# Antibody variants against a Myb-like domain-containing protein

The target was a Myb-like domain-containing protein from Talaromyces sect. Islandici.

Target sequence: MAHGSKWTREQHRYIIIMKLGTNYLWREIADRFREKFPKTTVNGKDCESKFNKELKFGAERFWVEDFKRDGTIPEGDDAGRIIGLLVLWLGELPLENREL

Starting antibody Fv, with heavy (H:) and light (L:) chains each numbered sequentially: VH: QVQLVQSGGEVKKPGASVKVSCKASGYTSTNYFISWVRQAPGQGLEWMGWIFFSSGVTNYEQKFQGRVTMTTDTSTGTAYMELRSLTSDDTAVYYCARLVLYFVGGLFIFYMDVWGQGTTVTVSS VL: DIQLTQSPDSLAVSLGERATINCKSSQSLLPISDGQYPLAWYQQKPGQPPKLLIYWSSNRASGVPDRFSGSGSGTDFTLTISSLQAEDVAVYYCQQSYESPFTFGGGTKVDIK

The predicted pose of the binder on its target:
Amino acid sequence: MAHGSKWTREQHRYIIIMKLGTNYLWREIADRFREKFPKTTVNGKDCESKFNKELKFGAERFWVEDFKRDGTIPEGDDAGRIIGLLVLWLGELPLENREL
Amino acid sequence: QVQLVQSGGEVKKPGASVKVSCKASGYTSTNYFISWVRQAPGQGLEWMGWIFFSSGVTNYEQKFQGRVTMTTDTSTGTAYMELRSLTSDDTAVYYCARLVLYFVGGLFIFYMDVWGQGTTVTVSS
Amino acid sequence: DIQLTQSPDSLAVSLGERATINCKSSQSLLPISDGQYPLAWYQQKPGQPPKLLIYWSSNRASGVPDRFSGSGSGTDFTLTISSLQAEDVAVYYCQQSYESPFTFGGGTKVDIK
């Protein structure tokens, strides 16, 4: 993926889930991002910038935080999707790397 | 009251597939997980995987990866589990159960609070 | 994989007396908080599906009588029935939710002596 290309929704969800659900540094999130999406050149600065300028203001960020707080999942396909992916992707990581 | 009602028992030959249904009633939302667990005759319980009802996102136990498919039909409130390439080792009672899930301190904490009645699948030549 | 070893495989206990069931994990389980652990207990009566008794190692599920209690930490967990009743004849299973695959113990059959 060339820098400046449109990011996929799945890639956005990955950054949200990794930032909110792990203790990884931004460069570590980027390393795992490139493993997950192997034809990308995204670095830690790209992930941090995308999250801080856009993703942290979106509904999906707040749905993840609500779920972490008390298990609340709003109605709608998008809420179900990101929480389902959260459970799936974090479940594949070493326990010591998962975090509130 | 939340209830899970499963399809009836089936007899299959080796190499066939079976598809078990699990209909939820008493729910007002589709934002819940359904887990599938089986129990061979005289044996303990074996976890197979889960599906998030509204989105269809699945997580399969590695032993069943490639042979199992879990799906949902939100219009009827029904979850399905299909197991392919059956052998006699797949003879068991298959249960669906509602999975209550929390994410706390990096742990996925779950338990199954509502269970279906079970579906007996017998695989014999 | 985490193996859960239950002991004993079966026990017979007189009505009104204490039944103790042990579940040992092959790996230490991390606490959720305040001494609660990712381990549940299920009761299965003959011909019935399992029923949740205890979640988070020590919390009774709704409708479960006070005579059932769960305790333990790390690798060693216990289900106690303080005063056995006739309706408690069943097989009891522990299950861990710490690490996939989410394994069950082999079960403990409880009978009346």

Every structure and binding effect described here was computed, and none was measured.

## H:p.Asn31Asp and H:p.Leu101Asp

The first variant, H:p.Asn31Asp with H:p.Leu101Asp, was predicted to be severely damaging. In CDR-H1, H:Asn31 had hydrogen-bonded to the backbone of target Ile73 and Pro74, while H:Leu101 in CDR-H3 had rested against target Phe67 and Val87. No reliable pose remained. Burying charge was probably costly, though neither replacement was tested alone.

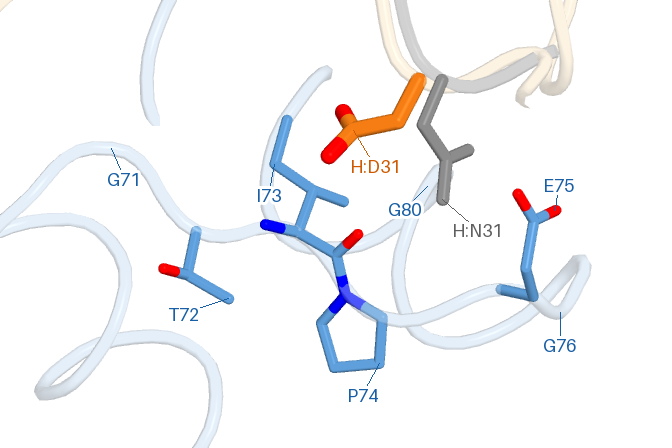
H:p.Asn31Asp laid onto the earlier pose near Ile73 and Pro74, with the old side chain gray, the new one orange and target residues blue. Throughout, dashed lines are the polar contacts of just the one model drawn; the text goes by what most predictions agree on, which may be fewer bonds.

## L:p.Ser100Tyr

L:p.Ser100Tyr, in CDR-L3, was predicted to strengthen binding. Serine had made no lasting contact, whereas tyrosine reached Gly91 on a target helix. Glycine leaves the helix surface exposed, which plausibly suited a flat ring. This variant became the best design so far.

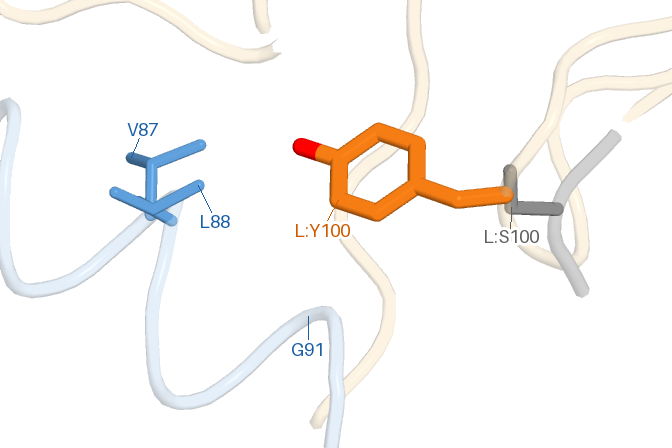
L:p.Ser100Tyr beside target Val87, Leu88 and Gly91.

## H:p.Phe108Trp

With H:p.Phe108Trp in CDR-H3, the modelled interaction got much weaker. The phenylalanine had sat among target Phe67, Leu86, Val87, Leu90 and Gly91. Tryptophan gave no dependable pose, suggesting that this hydrophobic site could not accommodate its bulk.

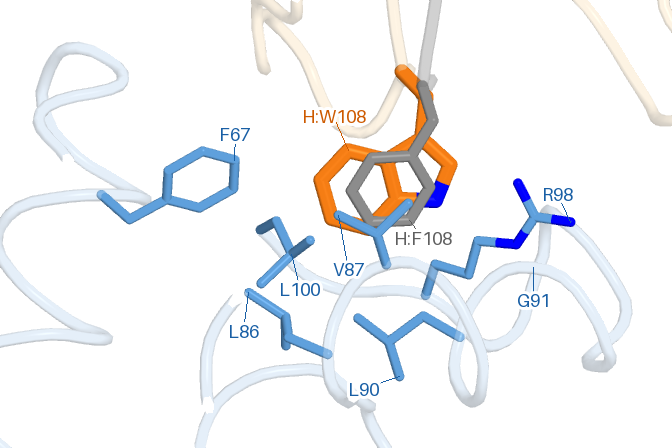
H:p.Phe108Trp among target Phe67, Leu86, Val87 and Leu90.

## H:p.Phe103Gln

H:p.Phe103Gln, also in CDR-H3, was predicted to be advantageous and was carried forward. Phenylalanine had touched target Phe67, Lys68 and Leu100, and glutamine kept only Phe67 and Leu100. These contacts did not explain the gain.

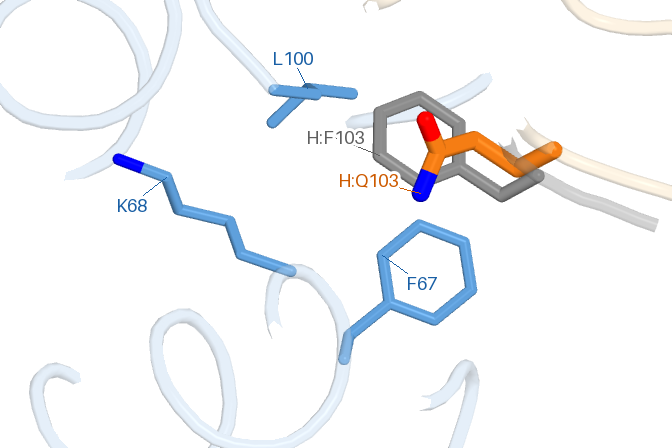
H:p.Phe103Gln near target Phe67, Lys68 and Leu100.

## H:p.Gly106Phe and L:p.Leu30Gln

Together, H:p.Gly106Phe and L:p.Leu30Gln were predicted to stabilize the complex, and both were kept. In CDR-H3, H:Gly106 had offered only a backbone hydrogen bond to target Arg98. Phenylalanine preserved it and nestled against Gly21, Val64, Lys68, Leu86, Leu90 and Arg98. In CDR-L1, L:Leu30 had grazed target Leu95, and glutamine made no persistent contact.

Elsewhere, H:Gln103 gained a hydrogen bond to the backbone of target Gly71, L:Tyr100 reached Glu92, and H:Phe108 lost touch with Leu100. Filling a largely hydrophobic hollow was a plausible explanation, but the two replacements were never separated.

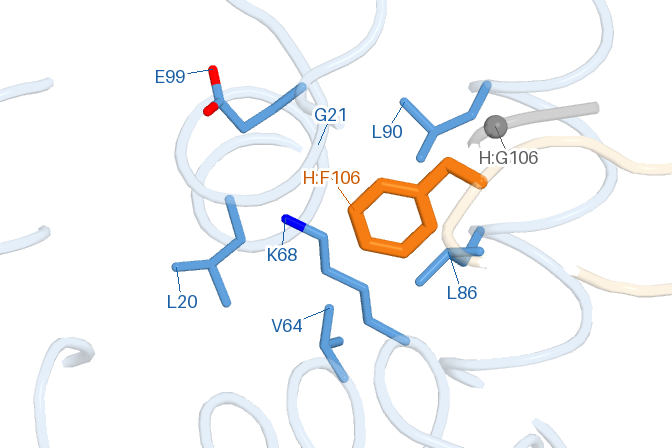
H:p.Gly106Phe among target Gly21, Val64, Lys68, Leu86 and Leu90.

## H:p.Phe33Tyr

H:p.Phe33Tyr in CDR-H1 was predicted to be very harmful. The original ring had leaned on target Val87, and adding a hydroxyl left no trustworthy pose. Perhaps that polar group lacked room or a partner.

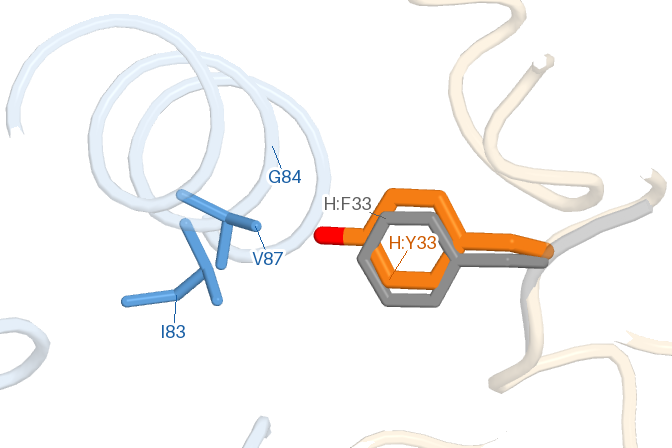
H:p.Phe33Tyr laid onto the earlier pose near target Ile83, Gly84 and Val87.

## L:p.Gln30Pro and L:p.Tyr100Phe

Combining L:p.Gln30Pro with L:p.Tyr100Phe was predicted to weaken binding sharply. In the best design so far, L:Tyr100 hydrogen-bonded to the backbone of target Val87 and lay against Gly91 and Glu92. Phenylalanine touched Val87 and Gly91 but lost the bond and the Glu92 contact. Neither residue at L:30 steadily engaged the target. The missing hydroxyl may have mattered, although proline could also have distorted CDR-L1.

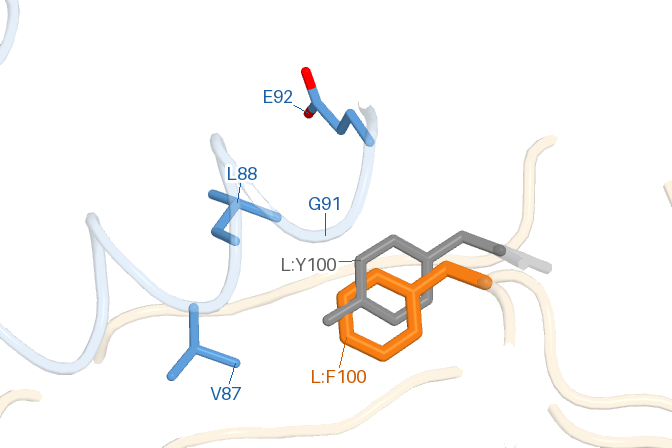
L:p.Tyr100Phe beside target Val87, Gly91 and Glu92.

## H:p.Asn31Leu

H:p.Asn31Leu was predicted to be tolerated, with no clear gain, so asparagine stayed. Leucine gave up the hydrogen bond to the backbone of target Ile73 and only brushed that residue. H:Ser55 also lost its bond to the backbone of target Gly80. Both bonds therefore appeared dispensable in this setting.

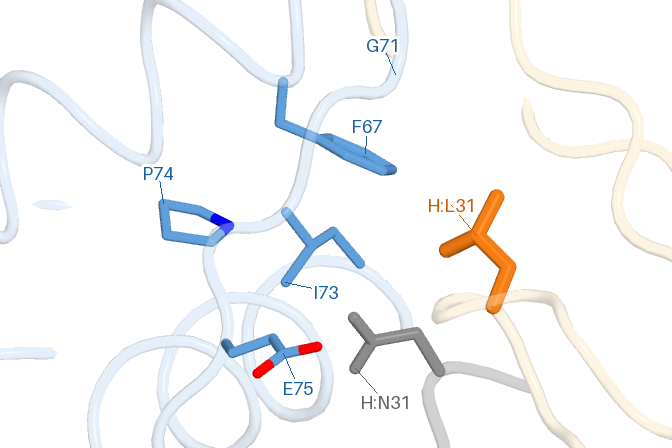
H:p.Asn31Leu near target Ile73, Pro74 and Glu75.

## H:p.Phe108Val

H:p.Phe108Val was predicted to destabilize the complex greatly. Where phenylalanine had met target Phe67, Leu86, Val87 and Gly91, valine yielded no reliable pose. With both a larger and a smaller side chain faring badly, the site seemed to require a close fit.

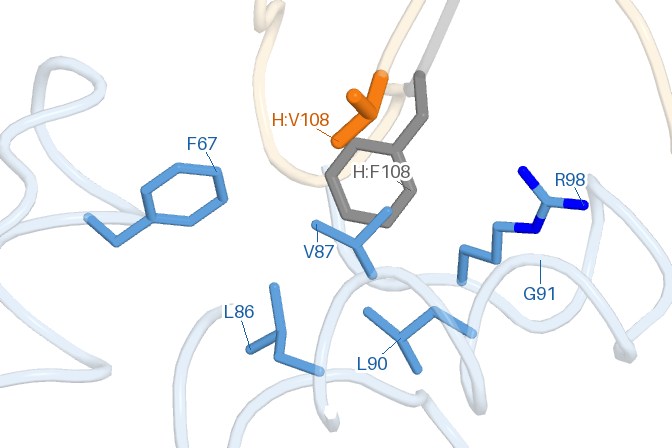
H:p.Phe108Val among target Phe67, Leu86, Val87 and Gly91.

## H:p.Phe52Ile and H:p.Val57Ala

The modelled interaction became far weaker with H:p.Phe52Ile and H:p.Val57Ala, both in CDR-H2. H:Phe52 had covered target Gly80 and Gly84, and H:Val57 had contacted Arg81, Gly84, Leu85 and Leu88. The variant could not be placed with confidence. Shrinking both side chains probably removed too much packing along this helix, though their separate shares were unknown.

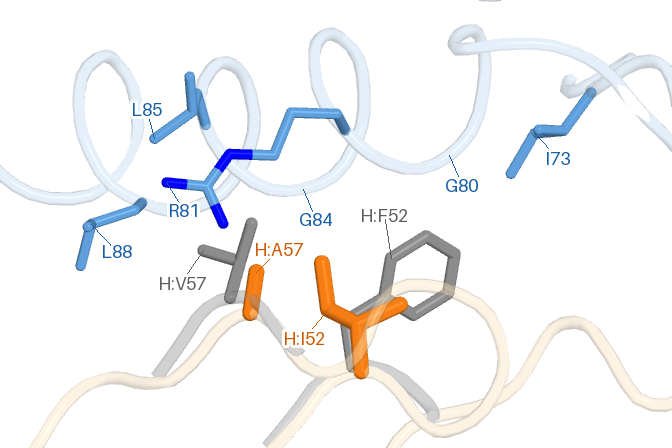
H:p.Phe52Ile and H:p.Val57Ala laid onto the earlier pose near target Gly80, Arg81, Gly84 and Leu88.

## H:p.Phe106Trp

H:p.Phe106Trp was predicted to be harmless but no real improvement, and phenylalanine was retained. Tryptophan kept the existing contacts, added packing against target Leu20, Phe67 and Glu99, and hydrogen-bonded to the backbone of Leu20 and Glu99. This site apparently had spare room, yet the extra contacts brought no predicted benefit.

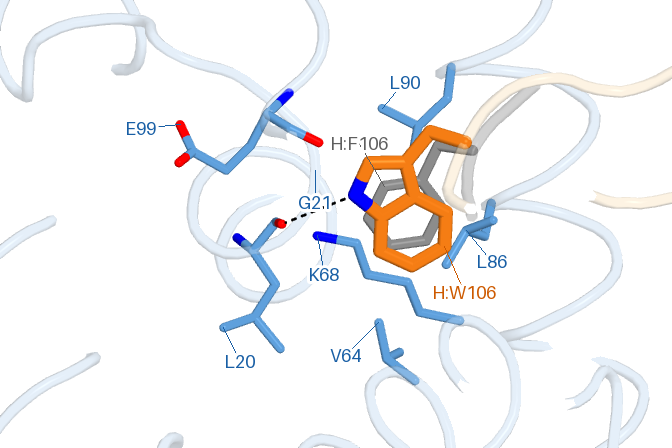
H:p.Phe106Trp among target Leu20, Gly21, Val64, Leu90 and Glu99.

## H:p.Phe110Leu

H:p.Phe110Leu in CDR-H3 was predicted to be highly damaging. The ring had pressed on target Val87, and leucine produced no credible pose. Hydrophobicity alone seemed insufficient, perhaps because the ring also supported the loop's shape.

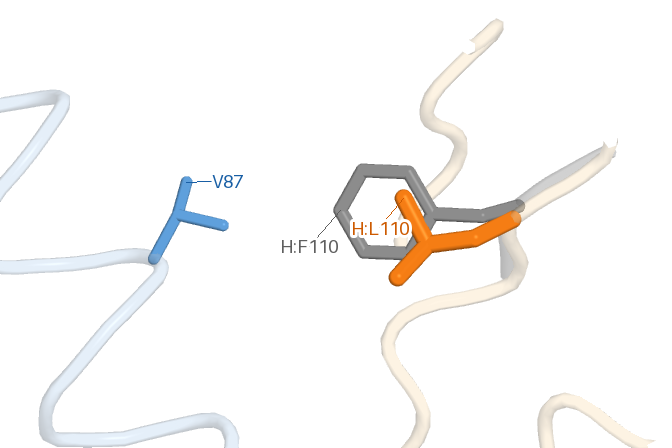
H:p.Phe110Leu laid onto the earlier pose beside target Val87.

## H:p.Val57Thr and H:p.Gln103Met

A much weaker modelled interaction followed H:p.Val57Thr with H:p.Gln103Met. Threonine kept target Gly84 but lost Arg81, Leu85 and Leu88. In the best design so far, H:Gln103 hydrogen-bonded to the backbone of target Phe67, Lys68 and Gly71, whereas methionine merely rested on Phe67.

Neighbors shifted too: H:Phe52 lost target Gly84, H:Ser55 its bond to Gly80, and H:Phe106 its contact with Val64. New packing by H:Leu101, H:Tyr102 and H:Phe106 did not compensate. Either replacement could have been responsible, since one brought polarity to a hydrophobic patch and the other removed a hydrogen-bonding amide.

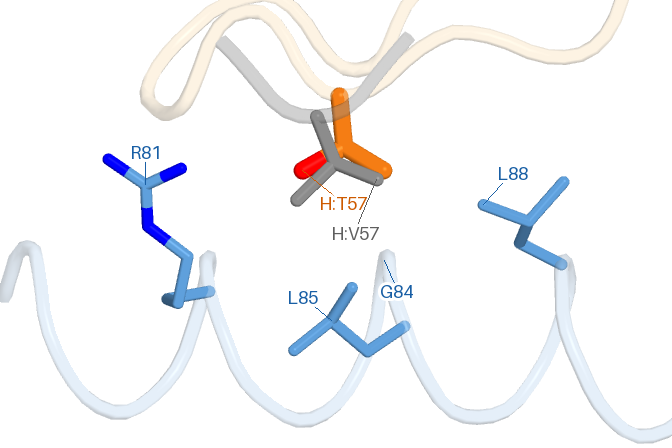
H:p.Val57Thr near target Arg81, Gly84, Leu85 and Leu88.

## L:p.Tyr100Ser

Restoring the starting residue through L:p.Tyr100Ser was predicted to weaken binding greatly. Serine only skimmed target Gly91, losing the Val87 hydrogen bond and the Glu92 contact, and H:Ser55 lost its bond to Gly80. A hydroxyl on so short a side chain presumably could not span the gap.

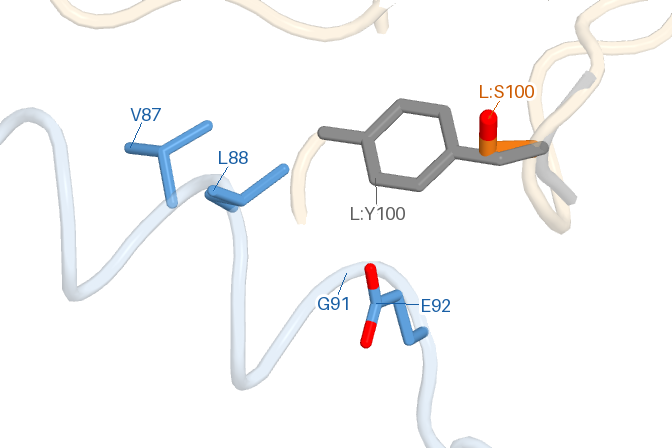
L:p.Tyr100Ser beside target Val87, Gly91 and Glu92.

## L:p.Tyr100Val

L:p.Tyr100Val was predicted to be harmful. Valine held none of tyrosine's contacts with target Val87, Gly91 and Glu92, again suggesting that reach mattered. The contacts did not explain why the penalty was milder than with serine.

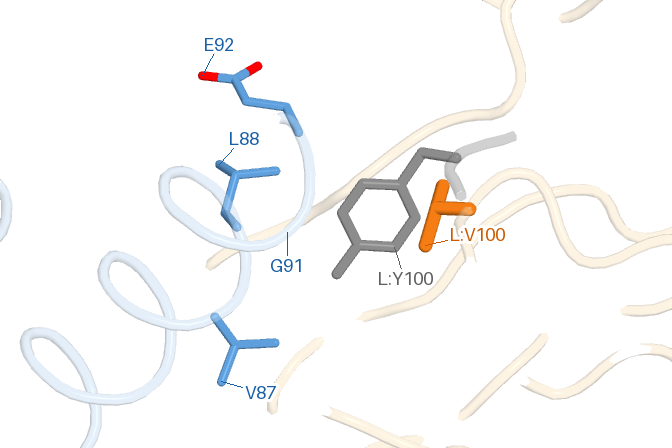
L:p.Tyr100Val near target Val87, Leu88 and Gly91.

## H:p.Gln103Ile and H:p.Gly105Asp

H:p.Gln103Ile with H:p.Gly105Asp, both in CDR-H3, was predicted to destabilize the complex severely. Isoleucine still touched target Phe67 but lost glutamine's hydrogen bonds. H:Gly105 had lightly touched target Lys68, and aspartate formed no stable contact despite that nearby positive charge. H:Phe106 also lost Val64, Lys68 and Leu86, suggesting that one or both replacements had disturbed the loop.

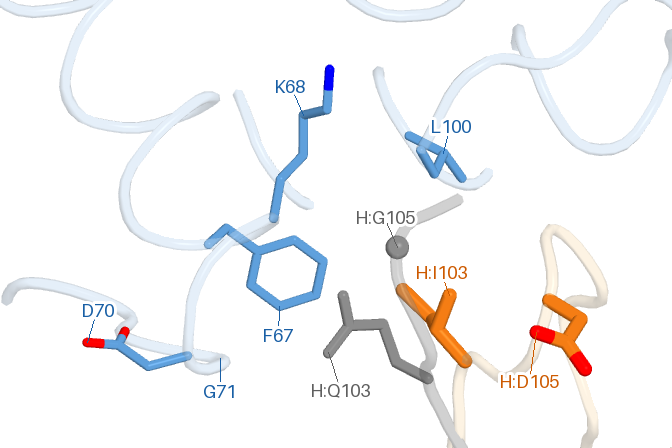
H:p.Gln103Ile and H:p.Gly105Asp near target Phe67, Lys68 and Gly71.

## The overall best design

The overall best carried H:p.Phe103Gln, H:p.Gly106Phe, L:p.Leu30Gln and L:p.Ser100Tyr. It was predicted to bind far more strongly than the starting design, with a confidently modelled interface.

Final sequence: VH: QVQLVQSGGEVKKPGASVKVSCKASGYTSTNYFISWVRQAPGQGLEWMGWIFFSSGVTNYEQKFQGRVTMTTDTSTGTAYMELRSLTSDDTAVYYCARLVLYQVGFLFIFYMDVWGQGTTVTVSS VL: DIQLTQSPDSLAVSLGERATINCKSSQSLQPISDGQYPLAWYQQKPGQPPKLLIYWSSNRASGVPDRFSGSGSGTDFTLTISSLQAEDVAVYYCQQSYEYPFTFGGGTKVDIK

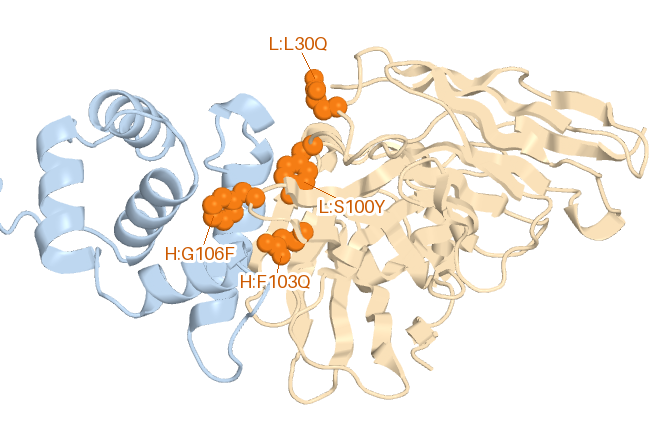
The whole final complex, with the target pale blue, the binder pale orange and side chains differing from the start as orange spheres.

## What this target wants from a binder

The predictions favored closely fitted aromatic side chains against the target's helical surface from Gly80 to Leu95, especially around Val87. Phenylalanine was preferred at H:33, H:108 and H:110, where every replacement tried was predicted to be severely damaging. The roomier H:106 site, beside target Val64, Leu86 and Leu90, accepted phenylalanine or tryptophan. Paired replacements also supported keeping H:Phe52 and H:Val57 over the region around target Gly84.

The favored polar side chains reached the target's backbone: tyrosine at L:100 bonded to Val87, and glutamine at H:103 to Phe67, Lys68 and Gly71. H:31 was less demanding, accepting asparagine or leucine.

The predictions argued against resizing H:Phe108, adding a hydroxyl at H:33, removing the ring at H:110 or shortening L:Tyr100. Less certainly, because these changes came in pairs, they discouraged aspartate at H:31, H:101 or H:105 and exchanging H:Gln103 for methionine or isoleucine.